Interviewer: The target is BolA-like protein 2, from Eutheria.

Target sequence: MELSSDYLREKLQRGLEAEHVEVEDTTLNRCATSFRVLVVSAKFEGKPLLQRHRLVNECLAEELPHIHAFEQKTLTPEQWTRERRK

Starting minibinder: SPEAAAIERIIALHQGGPGADEVDELIKGDEEFDRLLEEFFEKYNRGSASRETLFSLAQKLLSIIDRKRAQ

The two are predicted to dock like this:
Amino acid sequence: MELSSDYLREKLQRGLEAEHVEVEDTTLNRCATSFRVLVVSAKFEGKPLLQRHRLVNECLAEELPHIHAFEQKTLTPEQWTRERRK
Amino acid sequence: SPEAAAIERIIALHQGGPGADEVDELIKGDEEFDRLLEEFFEKYNRGSASRETLFSLAQKLLSIIDRKRAQ
């Protein structure tokens, strides 16, 4: 399975109805495939970080076994608006 | 060891293991918990942190849960 940033971005956008998604390939030289994602979705509203992470993990359930290191930042649209103003 | 148990507990909660629903409700809206959790998994996934560092973060996370449960 070949995993790309565009593939993950699109899957996260569809699966979480995300307003904004950023995917960075963080694979180090001679290391297994790694990614860092930022996901902005109204589906995260009212949910603690643990639960927001599980929503992402469920969306990428087929892909995560093939990713060595996976980092995620999960924001509500309100949090994203505040983050951008700084 | 106590270190391994604390770290394993946080990983289990992250995966939806025993007690995860209760913890979600207890820590809802707790920004300190969320910040520490994000730091824990950043370090855990990168493999760059010592066992002692991960243990310290796990203890802080569990301490917050215990405080919330006592209220």

Designer: Every verdict on binding here, like every structure, comes from prediction rather than measurement.

Interviewer: Tell me plainly whether mutating the binder with H14W, Q15I, I27Y and E42N together helps or harms binding.

Designer: It harms predicted binding, so the starting design remains the incumbent. There, H14 in helix 1 rests against the target's L50 and H53 and hydrogen-bonds to H53, while I27 in helix 2 meets target P48. Binder Q15 in helix 1 and E42 in helix 3 only graze the target. The variant has no reliable docked position. Two bulkier rings may crowd the interface, but no single mutation can be blamed.

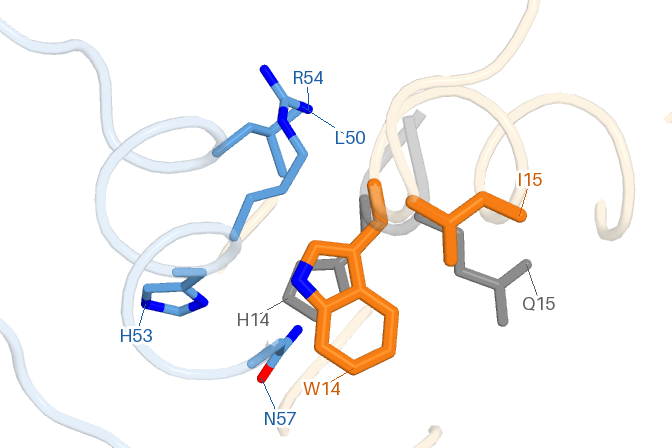
Binder mutations H14W and Q15I, with old side chains in gray, new ones in orange, and target L50, H53, R54 and N57 in blue. Throughout, dashed lines are the polar contacts of just the one model drawn; the text counts only contacts that most of the models share.

Interviewer: Would D24F, in helix 2, help or hurt the interaction?

Designer: Hurt, and badly, according to the prediction. The aspartate lies against target P48 and forms a salt bridge with target R54. Phenylalanine cannot pair with that charge, and no convincing complex emerges. Leaving the arginine without an acidic partner may be the trouble in this design.

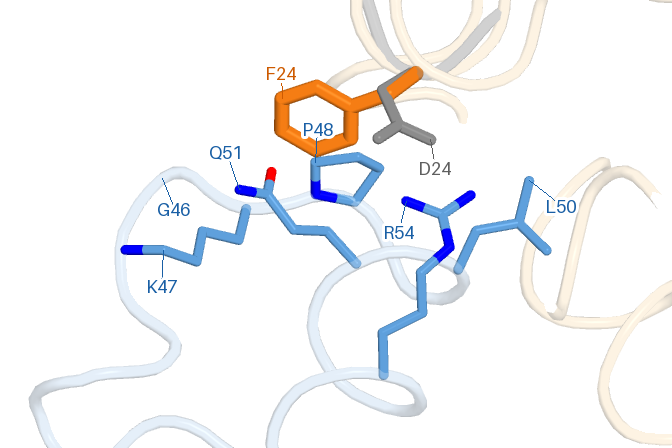
The D24F variant laid onto the earlier design's pose, near target P48, L50, Q51 and R54.

Interviewer: Could K28L, in a loop, cost the binder some of its grip?

Designer: No, the modelled grip stays about as before, and the mutation is not kept. Lysine only brushes target G46 and P48, whereas leucine settles against target K47 and P48. Binder E38 gains contact with target L49, but binder D34 loses its hydrogen bond to that residue's backbone. The changes may offset each other.

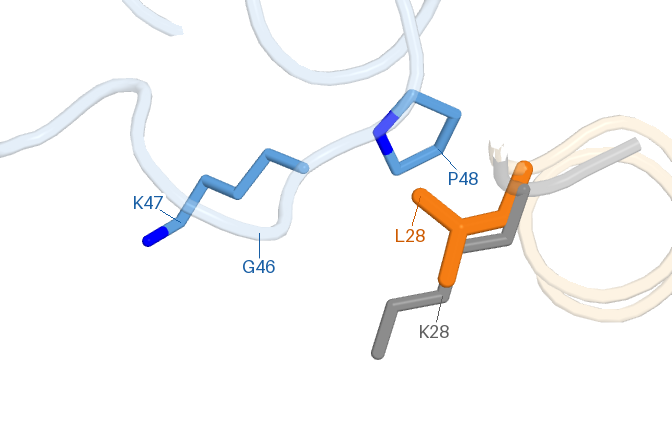
Binder mutation K28L beside target G46, K47 and P48.

Interviewer: Any binding penalty from R46L, in helix 3?

Designer: Yes, a predicted penalty. The arginine lies along target E71 and forms a salt bridge with it, though it also sits near the positive charge of target R36. With leucine, the binder cannot be placed reliably. Either the missing charge or the added hydrophobic surface could be responsible.

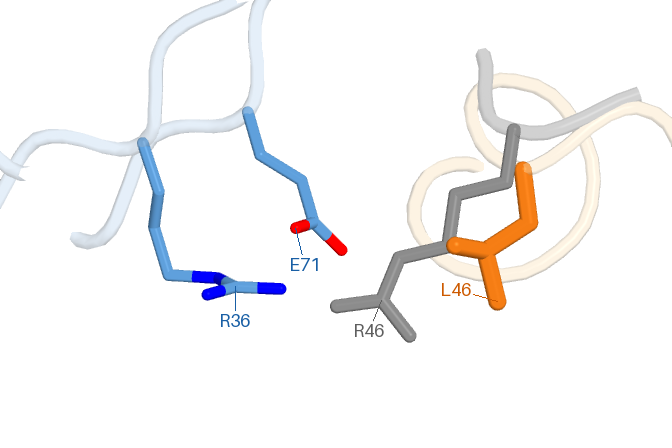
Binder mutation R46L with target R36 and E71.

Interviewer: Then tell me plainly whether R46D helps or harms.

Designer: Neither, really, in the prediction, so the incumbent keeps R46. Aspartate makes no lasting target contact, and binder D24 slips off target P48. The salt bridge to target E71 therefore looks dispensable. Taken with the leucine result, this suggests the position prefers a polar side chain, with either charge tolerated.

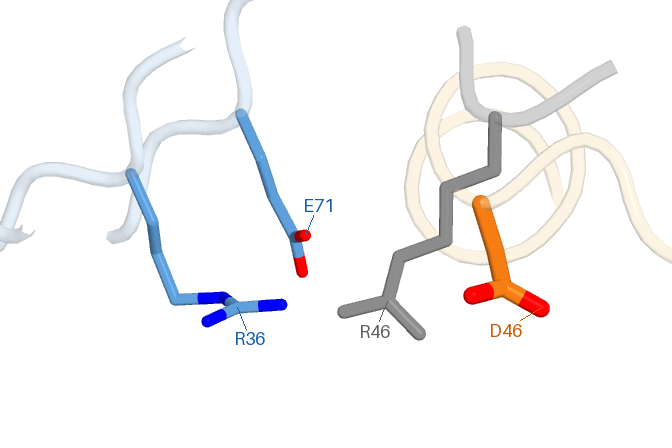
Binder mutation R46D with target R36 and E71.

Interviewer: Would D34Y, also in helix 3, help or hurt?

Designer: It is predicted to hurt a great deal. The aspartate touches target L49 and hydrogen-bonds to its backbone, a job well suited to a short carboxylate. With tyrosine, no dependable binding arrangement appears. I infer that the large ring cannot fit so close to the target's main chain.

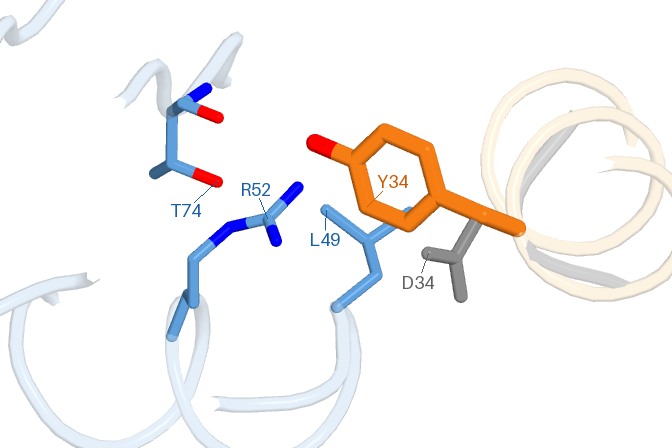
The D34Y variant laid onto the earlier design's pose, near target L49, R52 and T74.

Interviewer: Could L37Y loosen the binder's hold?

Designer: Yes, the computed hold loosens sharply. From helix 3, the leucine presses on target L49 and L50, a hydrophobic patch. The tyrosine variant has no trustworthy pose to inspect. Its size could be the problem, or the cost of burying its hydroxyl among nonpolar side chains.

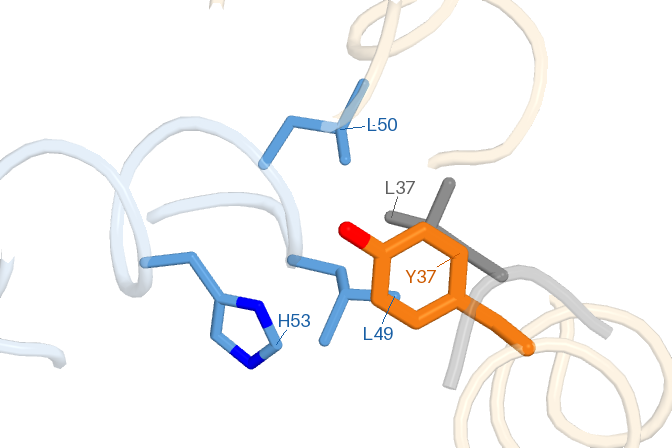
Binder mutation L37Y with target L49, L50 and H53.

Interviewer: Any penalty from F33W?

Designer: Yes, binding is expected to weaken. Binder F33, in helix 3, lays its ring against target L50. With tryptophan, the docking becomes uncertain, perhaps because the double ring is too large for the space that phenylalanine fills.

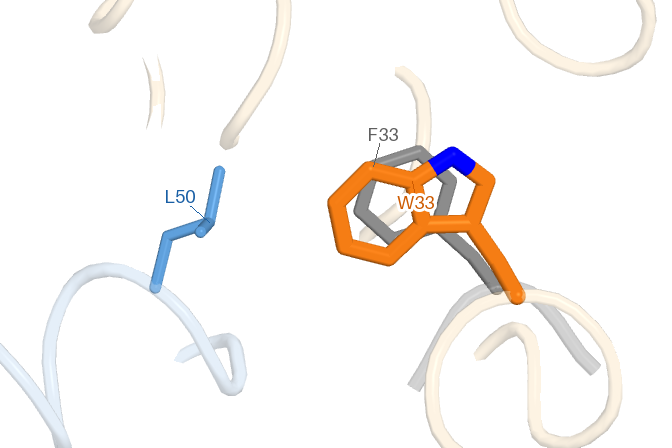
Binder mutation F33W beside target L50.

Interviewer: Plainly, does L37P help or harm binding?

Designer: It harms predicted binding severely, and no credible complex forms. Proline lacks leucine's reach toward target L49 and L50. It also cannot donate the backbone hydrogen bond a helix needs, so it may distort helix 3, which carries much of the binder's interface.

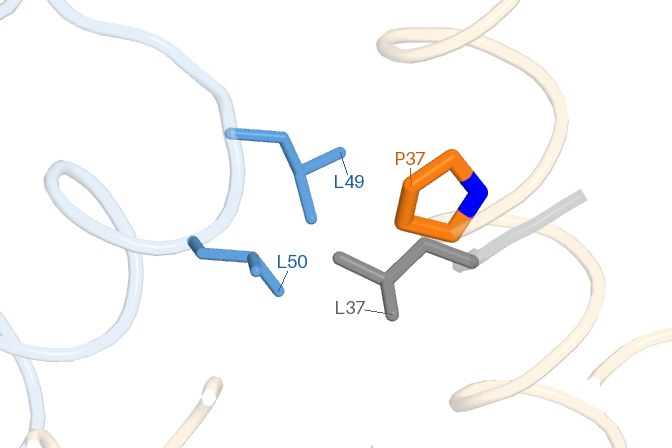
Binder mutation L37P with target L49 and L50.

Interviewer: Would Q15L on its own help or hurt the interaction?

Designer: Hurt, by the prediction. This helix 1 glutamine only skims target R54, yet with leucine the binder's placement becomes unreliable. So faint a contact does not explain the loss.

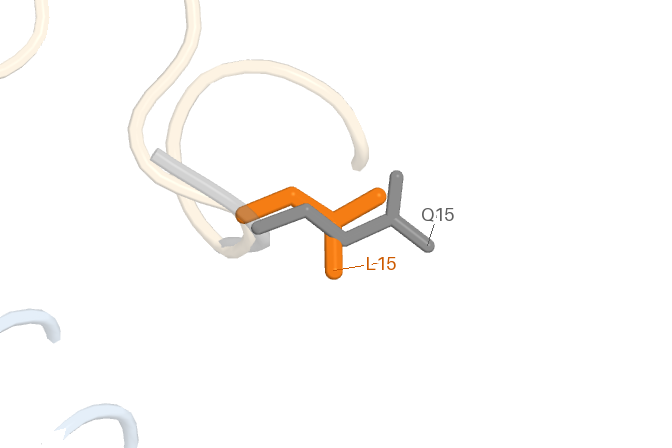
Binder mutation Q15L, with no target residue near enough to be drawn.

Interviewer: Could K28H cost the binder some grip?

Designer: Yes, the modelled grip loosens. Histidine turns the loop's glancing contact into a hydrogen bond to the backbone of target G46, while binder D34 loses its bond to the backbone of target L49. K28L loses that same bond without a penalty, so the loss alone does not account for the result.

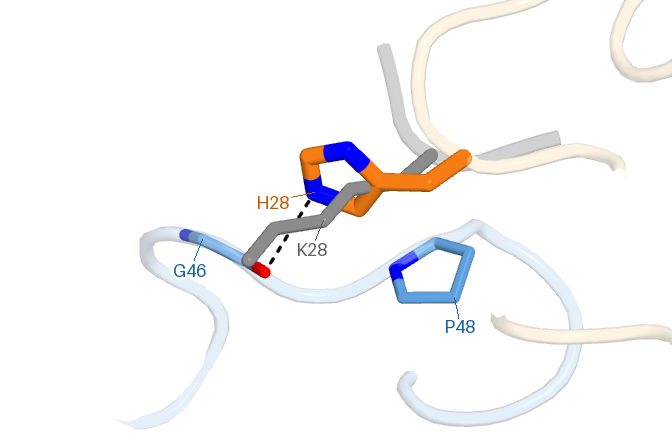
Binder mutation K28H beside target G46 and P48.

Interviewer: Any binding penalty from E42G?

Designer: Yes, a computed penalty, and the starting design is still the incumbent. The glutamate hardly reaches target E71, and glycine has no stable contact. Binder E38 and N45 gain contacts with target L49 and F70 respectively, while binder D34 again loses its hydrogen bond. Glycine's flexibility may destabilize helix 3, though the contacts cannot establish that.

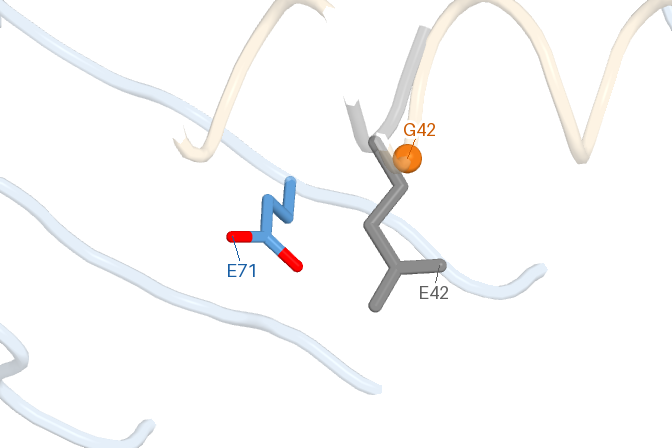
Binder mutation E42G near target E71.

Interviewer: Tell me plainly whether L37F helps or harms.

Designer: It helps predicted binding, and this variant becomes the incumbent. Phenylalanine keeps leucine's contacts with target L49 and L50 and extends to target H53. Binder L13 now meets target L50 and binder E38 meets target L49, although binder D24 leaves target P48. A ring evidently fits here, which points to the hydroxyl as tyrosine's likely problem.

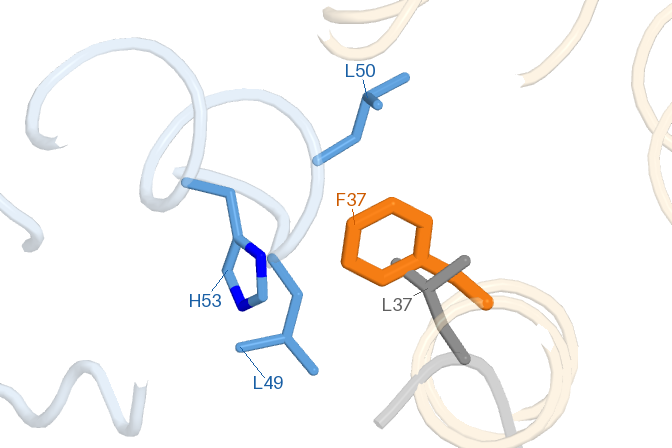
Binder mutation L37F with target L49, L50 and H53.

Interviewer: Would adding H14S, Q15M, D24F and S56E to that incumbent help or hurt?

Designer: Help, in the prediction, and all four are carried forward. The binder shifts on the target. In helix 1, S14 gives up histidine's packing on target L50 and H53, but still hydrogen-bonds to H53 and adds a bond from its backbone to target N57. Binder M15 lightly brushes target N57, I67, H68 and F70. Binder D24 had contact with target Q51 and the salt bridge to R54, whereas F24 spreads across target L50, Q51 and R54. Position 56, in the binder's helix 4, has no persistent contact before or after.

Interviewer: How does that square with D24F alone?

Designer: Binder D21 now forms the salt bridge with target R54, which may free position 24 for a ring. Binder F41 also gains contact with target L49 and H53. In exchange, binder I27 leaves target P48, and binder L13 and D34 lose their hydrogen bonds to the target. With so much moving, no one mutation earns the credit.

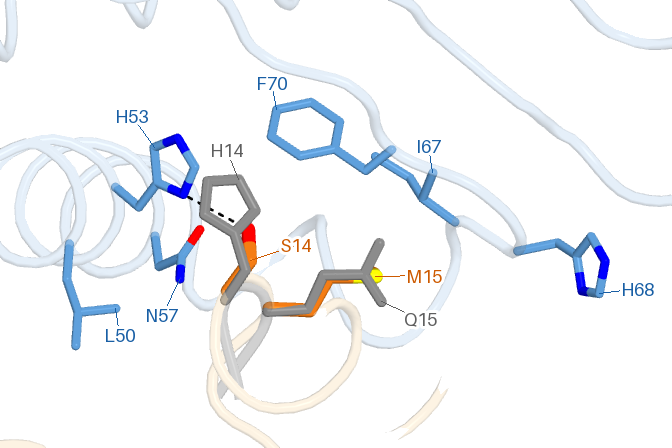
H14S and Q15M, with the old binder laid onto the new pose, near target L50, H53, N57, I67, H68 and F70.

Interviewer: Could M15Y cost this incumbent some grip?

Designer: Yes, the predicted grip loosens, so methionine stays. Tyrosine trades several light touches for firmer contact with target F70. Binder S14 gains packing on target H53 and a bond from its backbone to target Q72, while binder N45 loses its hydrogen bond to the Q72 backbone. These exchanges offer no clear reason for the decline.

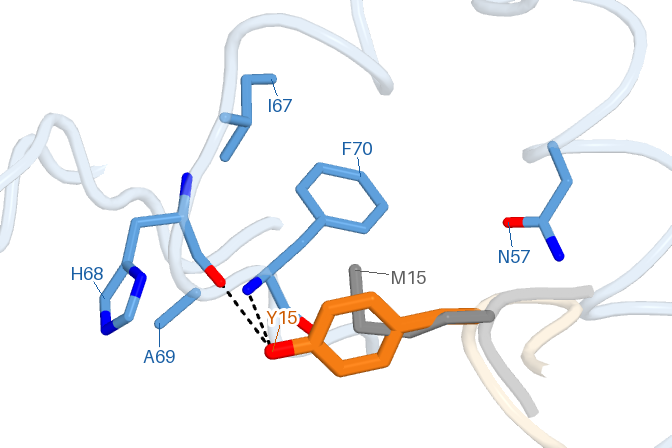
Binder mutation M15Y with target N57, I67, H68, A69 and F70.

Interviewer: Any binding penalty from F41M, in helix 3?

Designer: None; it's a large predicted bonus, and this variant becomes the incumbent. Phenylalanine touches target L49 and H53, while methionine touches only H53, and the binder shifts again. Binder S14 gains a hydrogen bond between its backbone and that of target R54, binder M15 settles onto target N57, and binder I27 returns to target P48. Lost are the S14 bond to target H53, the binder N45 bond to target Q72, and a contact between binder D34 and target P48. A slimmer, flexible side chain plausibly lets the surrounding helices seat better.

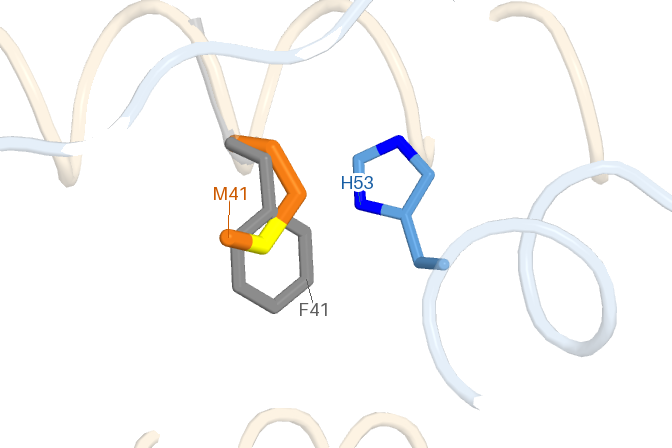
F41M beside target H53, with the old binder laid onto the new pose.

Interviewer: Which design comes out best overall?

Designer: The one carrying H14S, Q15M, D24F, L37F, F41M and S56E. It is predicted to bind far better than the starting design, and its interface is modelled with confidence.

Final sequence: SPEAAAIERIIALSMGGPGADEVFELIKGDEEFDRLFEEFMEKYNRGSASRETLFELAQKLLSIIDRKRAQ

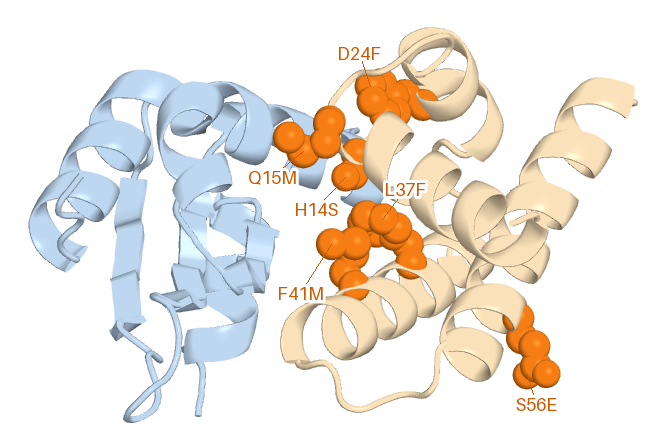
The whole final complex, with the target in pale blue, the binder in pale orange, and side chains that differ from the start as orange spheres.

Interviewer: What does this target want from a binder?

Designer: The predictions favor hydrophobic cover over the target's P48, L49, L50 and H53. The binder supplies it with phenylalanines at 24, 33 and 37, supported by L13, I27 and a flexible methionine at 41. Nearby, binder M15 lies against target N57 and L64.

Around that core, the favored design has polar partners: D21 for target R54, a short D34 for the backbone of target L49, and N45 for the backbone of target F70. Binder S14 uses its own backbone to bond with target R54 and N57. Binder R46 pairs with target E71, although aspartate does about as well in the starting design.

The predictions disfavor tyrosine or proline at binder position 37, tyrosine at 34, tryptophan at 33, glycine at 42, histidine at 28, leucine at 46, and leucine or tyrosine at 15. Phenylalanine at 24 is favored only alongside other mutations, in designs where another acidic residue pairs with target R54.